Substitutions in a minibinder against a Myxococcales (2Fe-2S)-binding protein

The target is a (2Fe-2S)-binding protein from a Myxococcales bacterium.

Target sequence: MTDELNLTFLPDGEVVKVARGTKVLAAVLKAGRPIGYACRGLGVCVSCRVRIIGPTSTPSALERVQLATLDEPSAYRLACLCRLEGDASVRADYW

Starting binder sequence: EDLEDILVRALGERAFEDFLTELARILKAKPPRSFDDRVRAMGRAIIIALRKNGKSRKEMARIFRENAKNPMPDAAKVFRSAYDIFEANQ

Co-folded model of the target and the binder:
């Protein structure tokens, strides 16, 4: 029985295993990738924004308001508020 | 407990909904350029939401003081910003 999910980091294709429900930010930090989290992952900022494809938690109302300030709101999730629900691929604009 | 939970508790559900509406309007009208801009926008939205929900000046001041001491740093910062804006507009 595995509740482990594959999180693939783009563009290089590195794969790490994480538990279902893991925050994307935690996975990114454990993988040693640079990512912004000036608000310490609390949803005040958009520094932890990532492009992610795959099953994830539903964005909260506060997350959606913050994402709406971006040029492409639907292209991003906030890694600090996003939990993995299935295998996914993730990329920050600066990787 | 995250920032949204703290905001719902401090404001109540009705005022929290108004806060989200006002925050969206503020951020759209004056796109934030920094973390501090977002903190100030949240502070302004809180004031407007509480006024729309009939909170007295005394009640608003109490809410700001209590939540400016929140152990969650960003929540404290948002409410401290609300307090500063509130006092400046007296």
């Amino acid at each position: 029985m595995t509740d482990e999910l594959n999180l693939t980091f783009l563009p290089d294709g590195e794969v790490v295993k994480v538990a279902r429900g893991t925050k994307v930010l935690a996975a990114v930090l454990k993988a040693g990738r640079p990512i912004g989290y000036a608000c310490r992952g609390l949803g005040v900022c958009v520094s932890c924004r990532v492009r992610i494809i795959g099953p994830t938690s539903t964005p909260s109302a506060l997350e959606r308001v913050q994402l709406a300030t971006l040029d492409e709101p639907s292209a991003y999730r906030l890694a600090c508020l996003c939990r993995l629900e299935g295998d996914a691929s993730v990329r920050a604009d600066y990787w | 407990e995250d920032l949204e939970d703290i905001l719902v508790r401090a404001l109540g559900e009705r005022a929290f909904e108004d806060f989200l509406t006002e925050l969206a309007r503020i951020l759209k009208a004056k796109p934030p350029r920094s973390f501090d801009d977002r903190v100030r926008a949240m502070g302004r939205a809180i004031i407007i939401a509480l006024r729309k929900n009939g909170k007295s000046r005394k009640e608003m001041a109490r809410i700001f003081r209590e939540n400016a001491k929140n152990p969650m740093p960003d929540a404290a910062k948002v409410f401290r910003s609300a307090y500063d804006i509130f006092e400046a507009n007296q």

All structures and binding changes here are computed predictions, not measurements.

Design 1 is p.Phe35Ala + p.Met72Asn + p.Phe86Leu. Binder Phe35 rests on target Cys39 and Val44, Met72 meets target Leu42, and Phe86 has no lasting contact. Should the binder carry these substitutions, its predicted affinity holds about steady. Ala35 keeps only Cys39 and Asn72 leaves the interface, so both larger side chains appear dispensable. The starting binder remains the parent sequence.

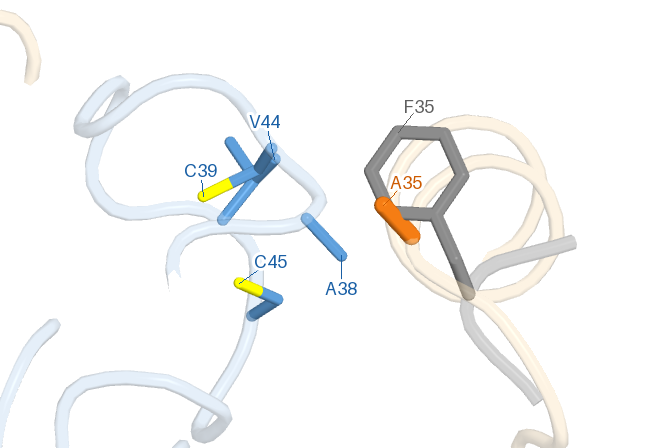
p.Phe35Ala near target Cys39 and Val44, with the old side chain gray, the new one orange and target residues blue. The close-ups each come from a single predicted structure, whose polar contacts are dashed; the text counts only contacts that most of the models share.

Design 2 is p.Leu23Asn + p.Pro73Leu. Binder Leu23 lies against target Val65, while Pro73 makes no stable contact. The binder bearing this pair is predicted to stick better than the parent sequence, which it replaces. Asn23 keeps Val65 and hydrogen-bonds to target Gln66, and binder Phe19 reaches target Leu62. The amide plausibly suits this partly polar spot, though removing proline may also help its helix.

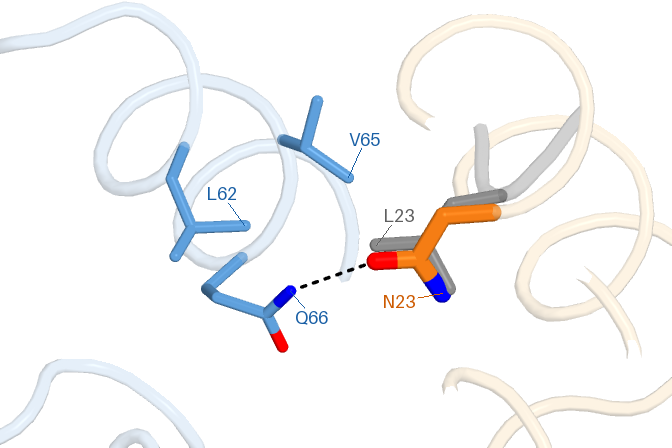
p.Leu23Asn beside target Val65 and Gln66.

Design 3 is p.Glu4Pro + p.Leu27Ile. Binder Glu4 hydrogen-bonds to target Ser60 and the Leu62 backbone, and Leu27 touches target Thr69. For predicted binding, the pair is strongly detrimental. The model cannot place the binder reliably. Proline cannot supply glutamate's hydrogen bonds, a likely cost, but isoleucine may contribute.

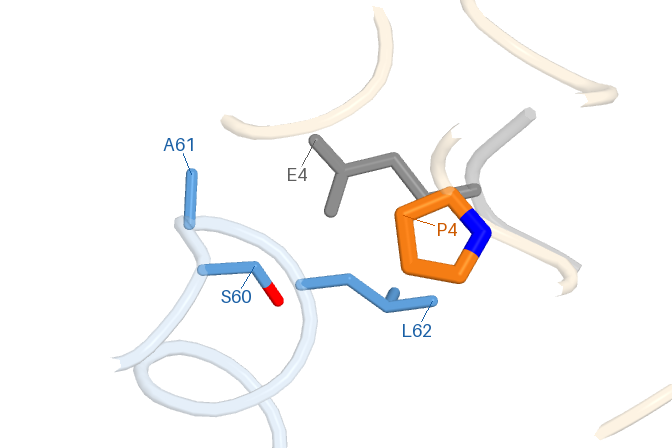
p.Glu4Pro beside target Ser60, Ala61 and Leu62.

Design 4 is p.Leu3Arg + p.Leu7His + p.Ala75Ile. Binder Leu3 sits against target Leu42 and Leu62, while Leu7 grazes Leu62 and Ala75 grazes Leu42. Should the binder carry all three, its predicted affinity falls. Its placement is uncertain; polar side chains may be poor partners for these target leucines.

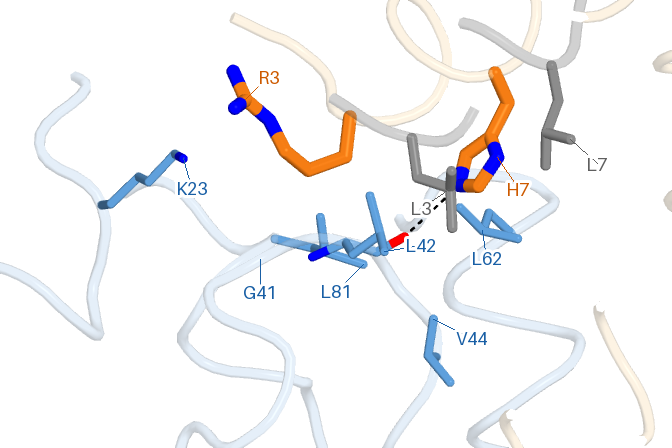
p.Leu3Arg and p.Leu7His near target Leu42 and Leu62.

Design 5 is p.Leu3Tyr + p.Glu4Met + p.Leu27Phe. On the target, these binder residues respectively meet Leu42 and Leu62, Ser60 and Leu62, and Thr69. The binder bearing them is predicted to stick far worse than the parent sequence. No dependable arrangement emerges. Methionine lacks the hydrogen-bonding carboxylate, and the rings may crowd the interface.

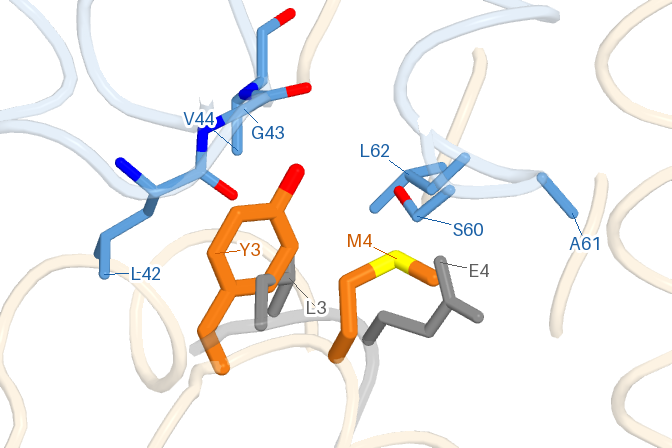
p.Leu3Tyr and p.Glu4Met, overlaid on the parent pose, near target Leu42, Ser60 and Leu62.

Design 6 is p.Leu7Phe + p.Pro32Val + p.Asp74Leu. Binder Leu7 brushes target Leu62, loop residue Pro32 has no regular partner, and Asp74 contacts target Leu42. For modelled binding, the set is highly detrimental. The pose is too uncertain for contacts to explain the loss.

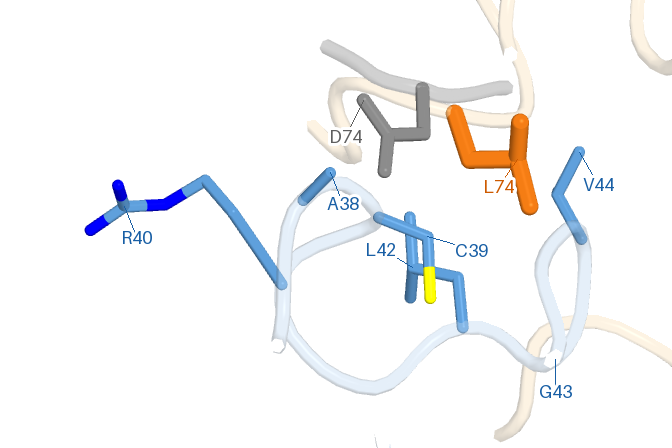
p.Asp74Leu, overlaid on the parent pose, near target Arg40 and Leu42.

Design 7 is p.Asp2Glu + p.Ser81Ala. Binder Asp2 skims target Leu81, and binder Ser81 makes no lasting contact. Should the binder carry both, its predicted affinity rises, and this becomes the parent sequence. Glu2 lightly touches target Lys23, Leu81 and Arg83. The longer acid may approach the positive charges more easily, while alanine may stabilize its own helix.

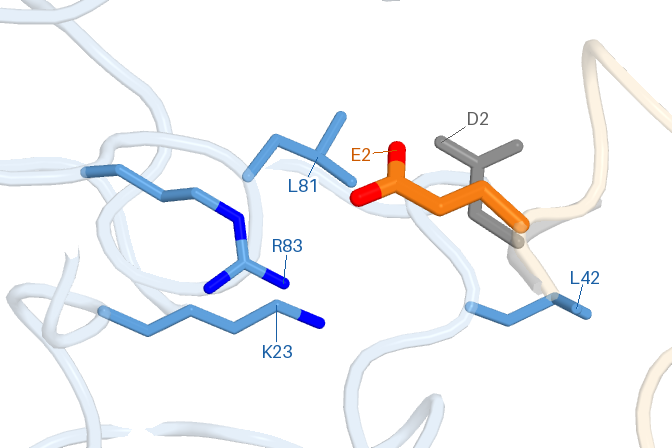
p.Asp2Glu near target Lys23, Leu81 and Arg83.

Design 8 is p.Glu2Leu + p.Leu27Val. Binder Glu2 lies near target Lys23 and Arg83, and Leu27 meets target Thr69. The binder bearing this pair is expected to stick much worse than the parent sequence. Its position is unresolved. Lost charge attraction or valine's shorter reach could be responsible.

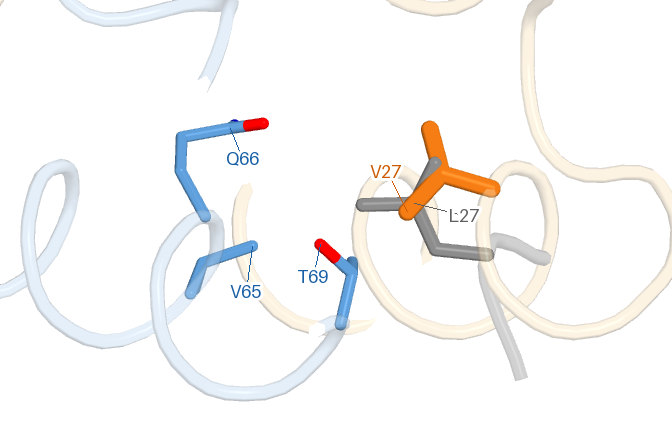
p.Leu27Val near target Val65, Gln66 and Thr69.

Design 9 is p.Asn23His + p.Asn70Ser. In the current parent sequence, binder Asn23 rests on target Val65, and Asn70 has no steady partner. For predicted binding, the pair is very detrimental. No trustworthy pose results. Histidine may fit poorly where leucine and asparagine are accommodated, though the loop substitution could also matter.

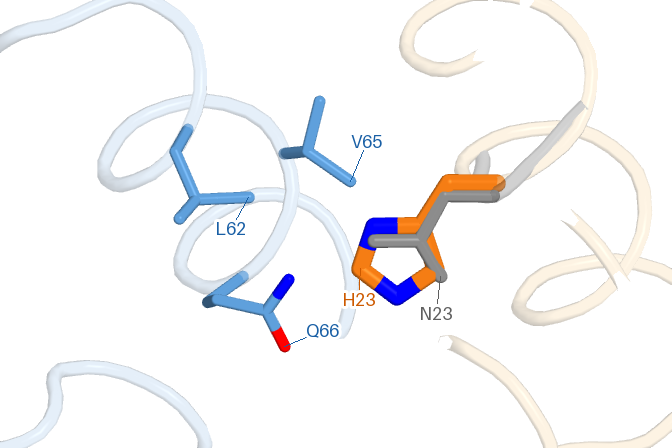
p.Asn23His, overlaid on the parent pose, near target Val65 and Gln66.

Design 10 is p.Phe35Ala + p.Asp74Asn + p.Lys77Trp. Binder Phe35 covers target Cys39 and Val44, Asp74 grazes target Cys39, Arg40 and Leu42, and Lys77 has no stable contact. Should the binder carry this set, its predicted affinity rises, making it the parent sequence. Asn74 hydrogen-bonds to the target Leu42 backbone, Trp77 lies against Leu42 and Val44, and Ala35 makes only light contact. Since Ala35 also appears in the neutral design 1, the gain more likely comes from the amide, the tryptophan or both.

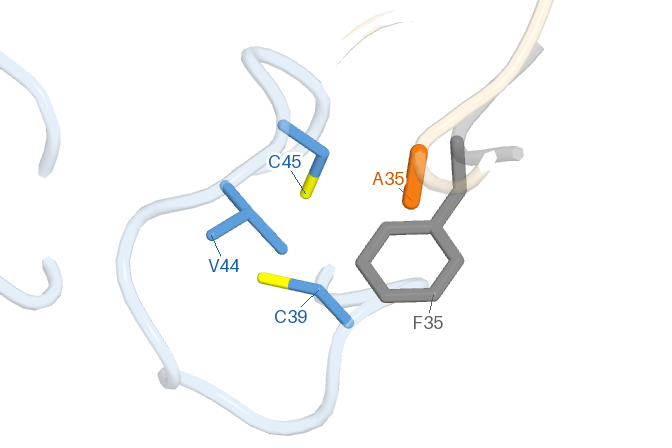
p.Phe35Ala near target Cys39, Val44 and Cys45.

Design 11 is p.Glu4Asp + p.Leu7Lys + p.Phe19Met. Binder Glu4 now hydrogen-bonds to target Ser60 and the Ala61 and Leu62 backbone; Leu7 brushes Leu62 and Phe19 rests on it. The binder bearing these is predicted to stick worse than the parent sequence. None of the new residues keeps a steady contact. Aspartate retains the charge but is probably too short for the hydrogen bonds.

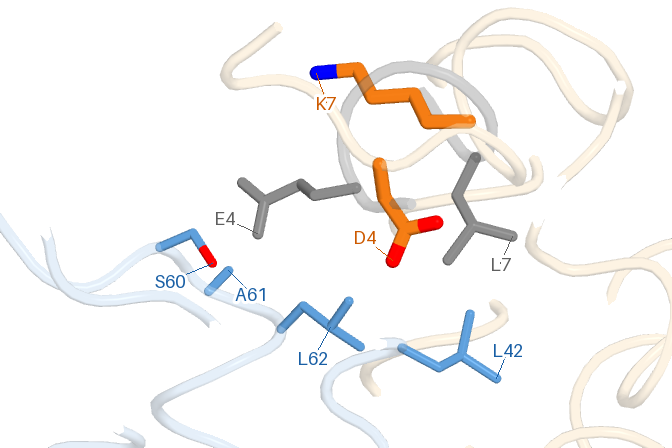
p.Glu4Asp and p.Leu7Lys near target Ser60, Ala61 and Leu62.

Design 12 is p.Glu4Asp + p.Leu27Trp. Binder Glu4 holds target Ser60 to Leu62, and Leu27 contacts target Thr69. For computed binding, the pair is severely detrimental. The binder finds no reliable placement, perhaps because a bulky ring compounds the shortened acid.

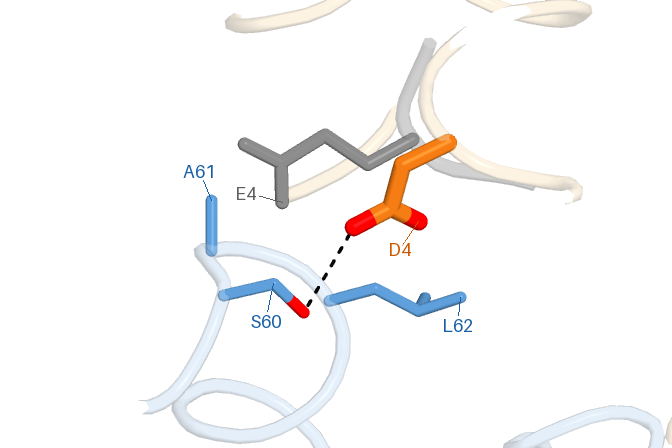
p.Glu4Asp beside target Ser60, Ala61 and Leu62.

Design 13 is p.Leu3Met + p.Glu4Tyr + p.Asn74Ser. Binder Leu3 touches target Leu62, while Glu4 and Asn74 hydrogen-bond around target Ser60 and Leu42, respectively. Should the binder carry all three, its predicted affinity falls. Met3 reaches both target leucines, but Tyr4 and Ser74 touch Ser60 and Leu42 without hydrogen bonding. Nonpolar contact apparently does not make up for those bonds.

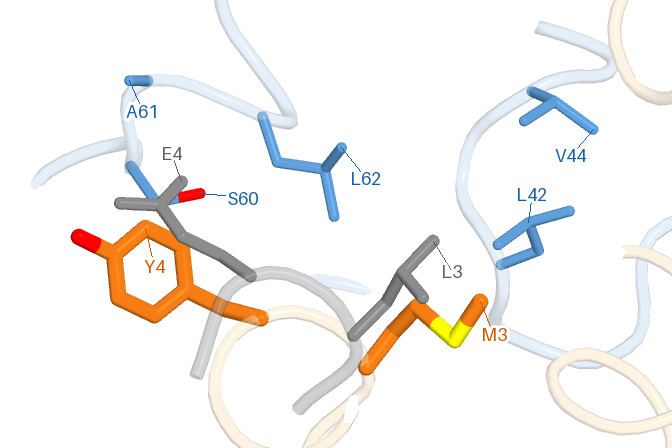
p.Glu4Tyr and p.Leu3Met near target Leu42, Ser60 and Leu62.

Design 14 is p.Phe19Ala + p.Ala24Leu. Binder Phe19 lies on target Leu62, and Ala24 just reaches target Val65. The binder bearing both is predicted to stick better than the parent sequence and takes its place. Ala19 loses contact, but Leu24 covers target Val65 and Ala68. Binder Leu20 also gains Val65, and Glu2 forms a salt bridge with target Arg83. Fuller nonpolar coverage of the target helix probably outweighs the lost ring.

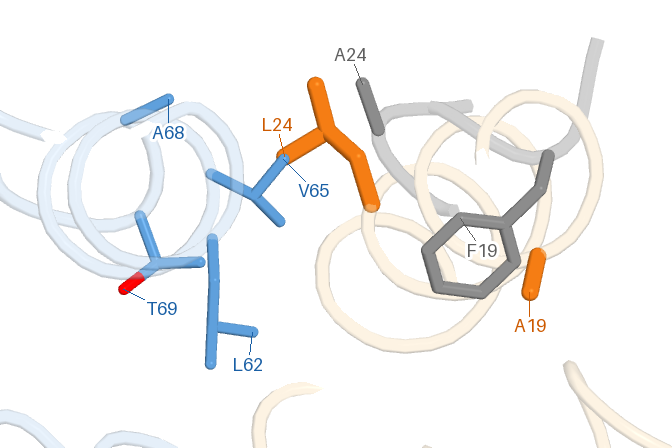
p.Ala24Leu and p.Phe19Ala near target Leu62, Val65 and Ala68.

Design 15 is p.Leu27Arg + p.Arg38Tyr + p.Met42Tyr. Binder Leu27 meets target Thr69, and Met42 grazes target Val44, Leu62 and Gln66. Binder Arg38 lies along target Val44 to Val46, hydrogen-bonding to the Val44 backbone, Gln66 and Thr69. For predicted binding, the set is strongly detrimental. The pose shifts: Arg27 takes over the bonds to Val44 and Gln66, both tyrosines touch Val44, and binder Leu3 and Glu4 no longer rest on target Leu62. Arginine's benefit seems to depend on where it comes from.

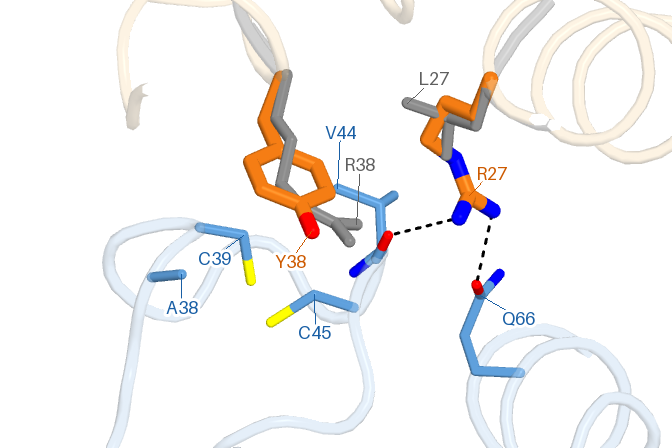
p.Arg38Tyr and p.Leu27Arg near target Val44, Cys45 and Gln66, with the old binder overlaid on the new pose.

Design 16 is p.Glu2Trp + p.Leu3Asn + p.Glu4Val. Binder Glu2 forms salt bridges with target Lys23 and Arg83, Leu3 contacts target Leu42 and Leu62, and Glu4 hydrogen-bonds to target Ser60 and the Leu62 backbone. Should the binder carry these substitutions, its predicted affinity falls sharply. Trp2 only skims Arg83, Asn3 loses Leu62 but bonds to the target Gly41 backbone, and Val4 merely touches Leu62. Removing both acids likely costs more than the new bond returns.

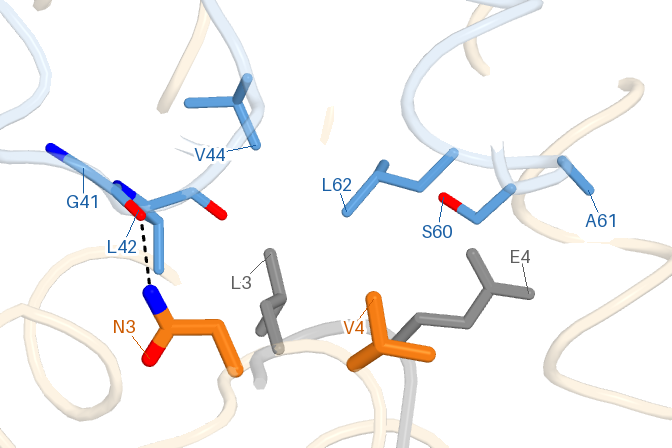
p.Leu3Asn and p.Glu4Val near target Gly41, Ser60 and Leu62.

Design 17 is p.Leu3Glu + p.Trp77Tyr. Binder Leu3 spans target Leu42 and Leu62, and Trp77 now rests on target Cys39 and Arg40. The binder bearing this pair is predicted to stick far worse than the parent sequence. Glu3 leaves Leu62 and pairs with target Lys23, which binder Glu2 loses. Tyr77 hydrogen-bonds to Arg40 but gives up Cys39. The salt bridge is only relocated, and the lost nonpolar contact probably matters more.

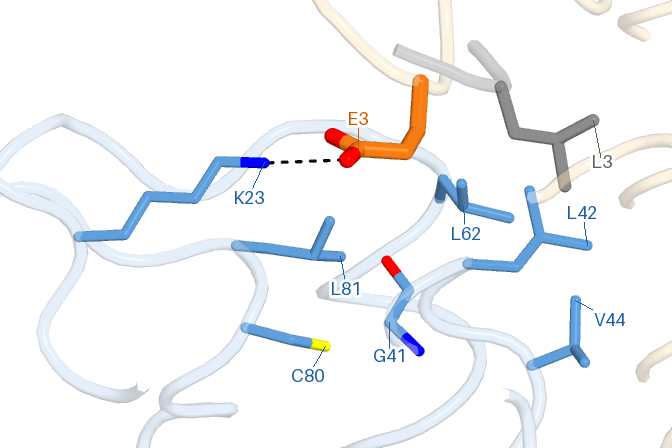
p.Leu3Glu near target Lys23, Leu42 and Leu62.

Design 18 is p.Leu24His + p.Ala35Trp. Binder Leu24 covers target Val65 and Ala68, and Ala35 sits against target Ala38 and Cys39. For modelled binding, the pair is highly detrimental. The pose is doubtful. Histidine may suit the nonpolar patch poorly, and tryptophan may not fit, although phenylalanine occupies position 35 in earlier designs.

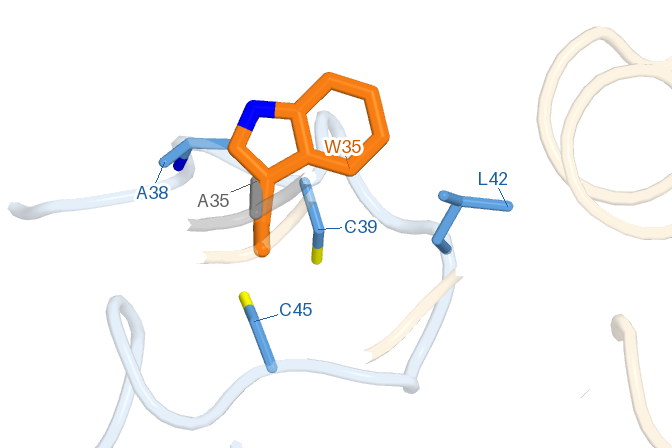
p.Ala35Trp near target Ala38 and Cys39.

Design 14 is the best overall, with a confidently modelled interface and far better predicted binding than the start. It carries p.Asp2Glu + p.Phe19Ala + p.Leu23Asn + p.Ala24Leu + p.Phe35Ala + p.Pro73Leu + p.Asp74Asn + p.Lys77Trp + p.Ser81Ala.

Final binder sequence: EELEDILVRALGERAFEDALTENLRILKAKPPRSADDRVRAMGRAIIIALRKNGKSRKEMARIFRENAKNPMLNAAWVFRAAYDIFEANQ

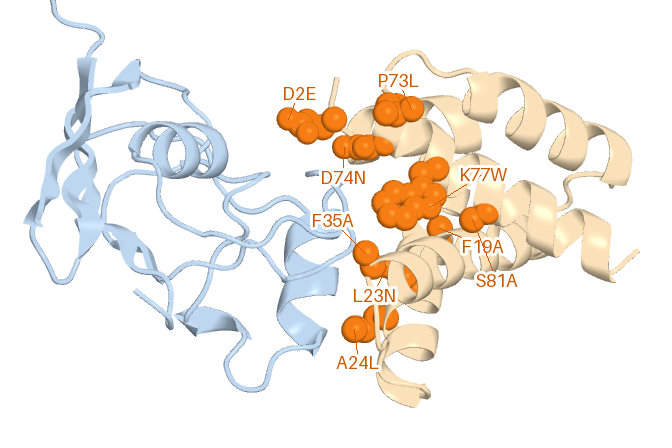
The final complex, with the target pale blue, the binder pale orange and side chains that differ from the start as orange spheres.

The predictions favor binder leucines at 3, 20, 24 and 27, covering target Leu42 and the helix from Ala61 to Thr69. They favor long acids at the binder's N-terminus: Glu2 for target Lys23 and Arg83, and Glu4 for target Ser60 and the neighboring backbone. Binder Arg38 links the target's Val44 loop to Gln66 and Thr69, with Asn23 also bonding to Gln66. Against the target loop from Ala38 to Leu42, the favored binder residues are a small Ala35, a backbone-bonding Asn74, and nonpolar Trp77 and Val78.

The predictions disfavor shortening or removing the Glu4 carboxylate, putting polar or charged residues at binder position 3, replacing Leu27, and moving the arginine from position 38. Every design combines substitutions, so these single-position preferences remain inferences.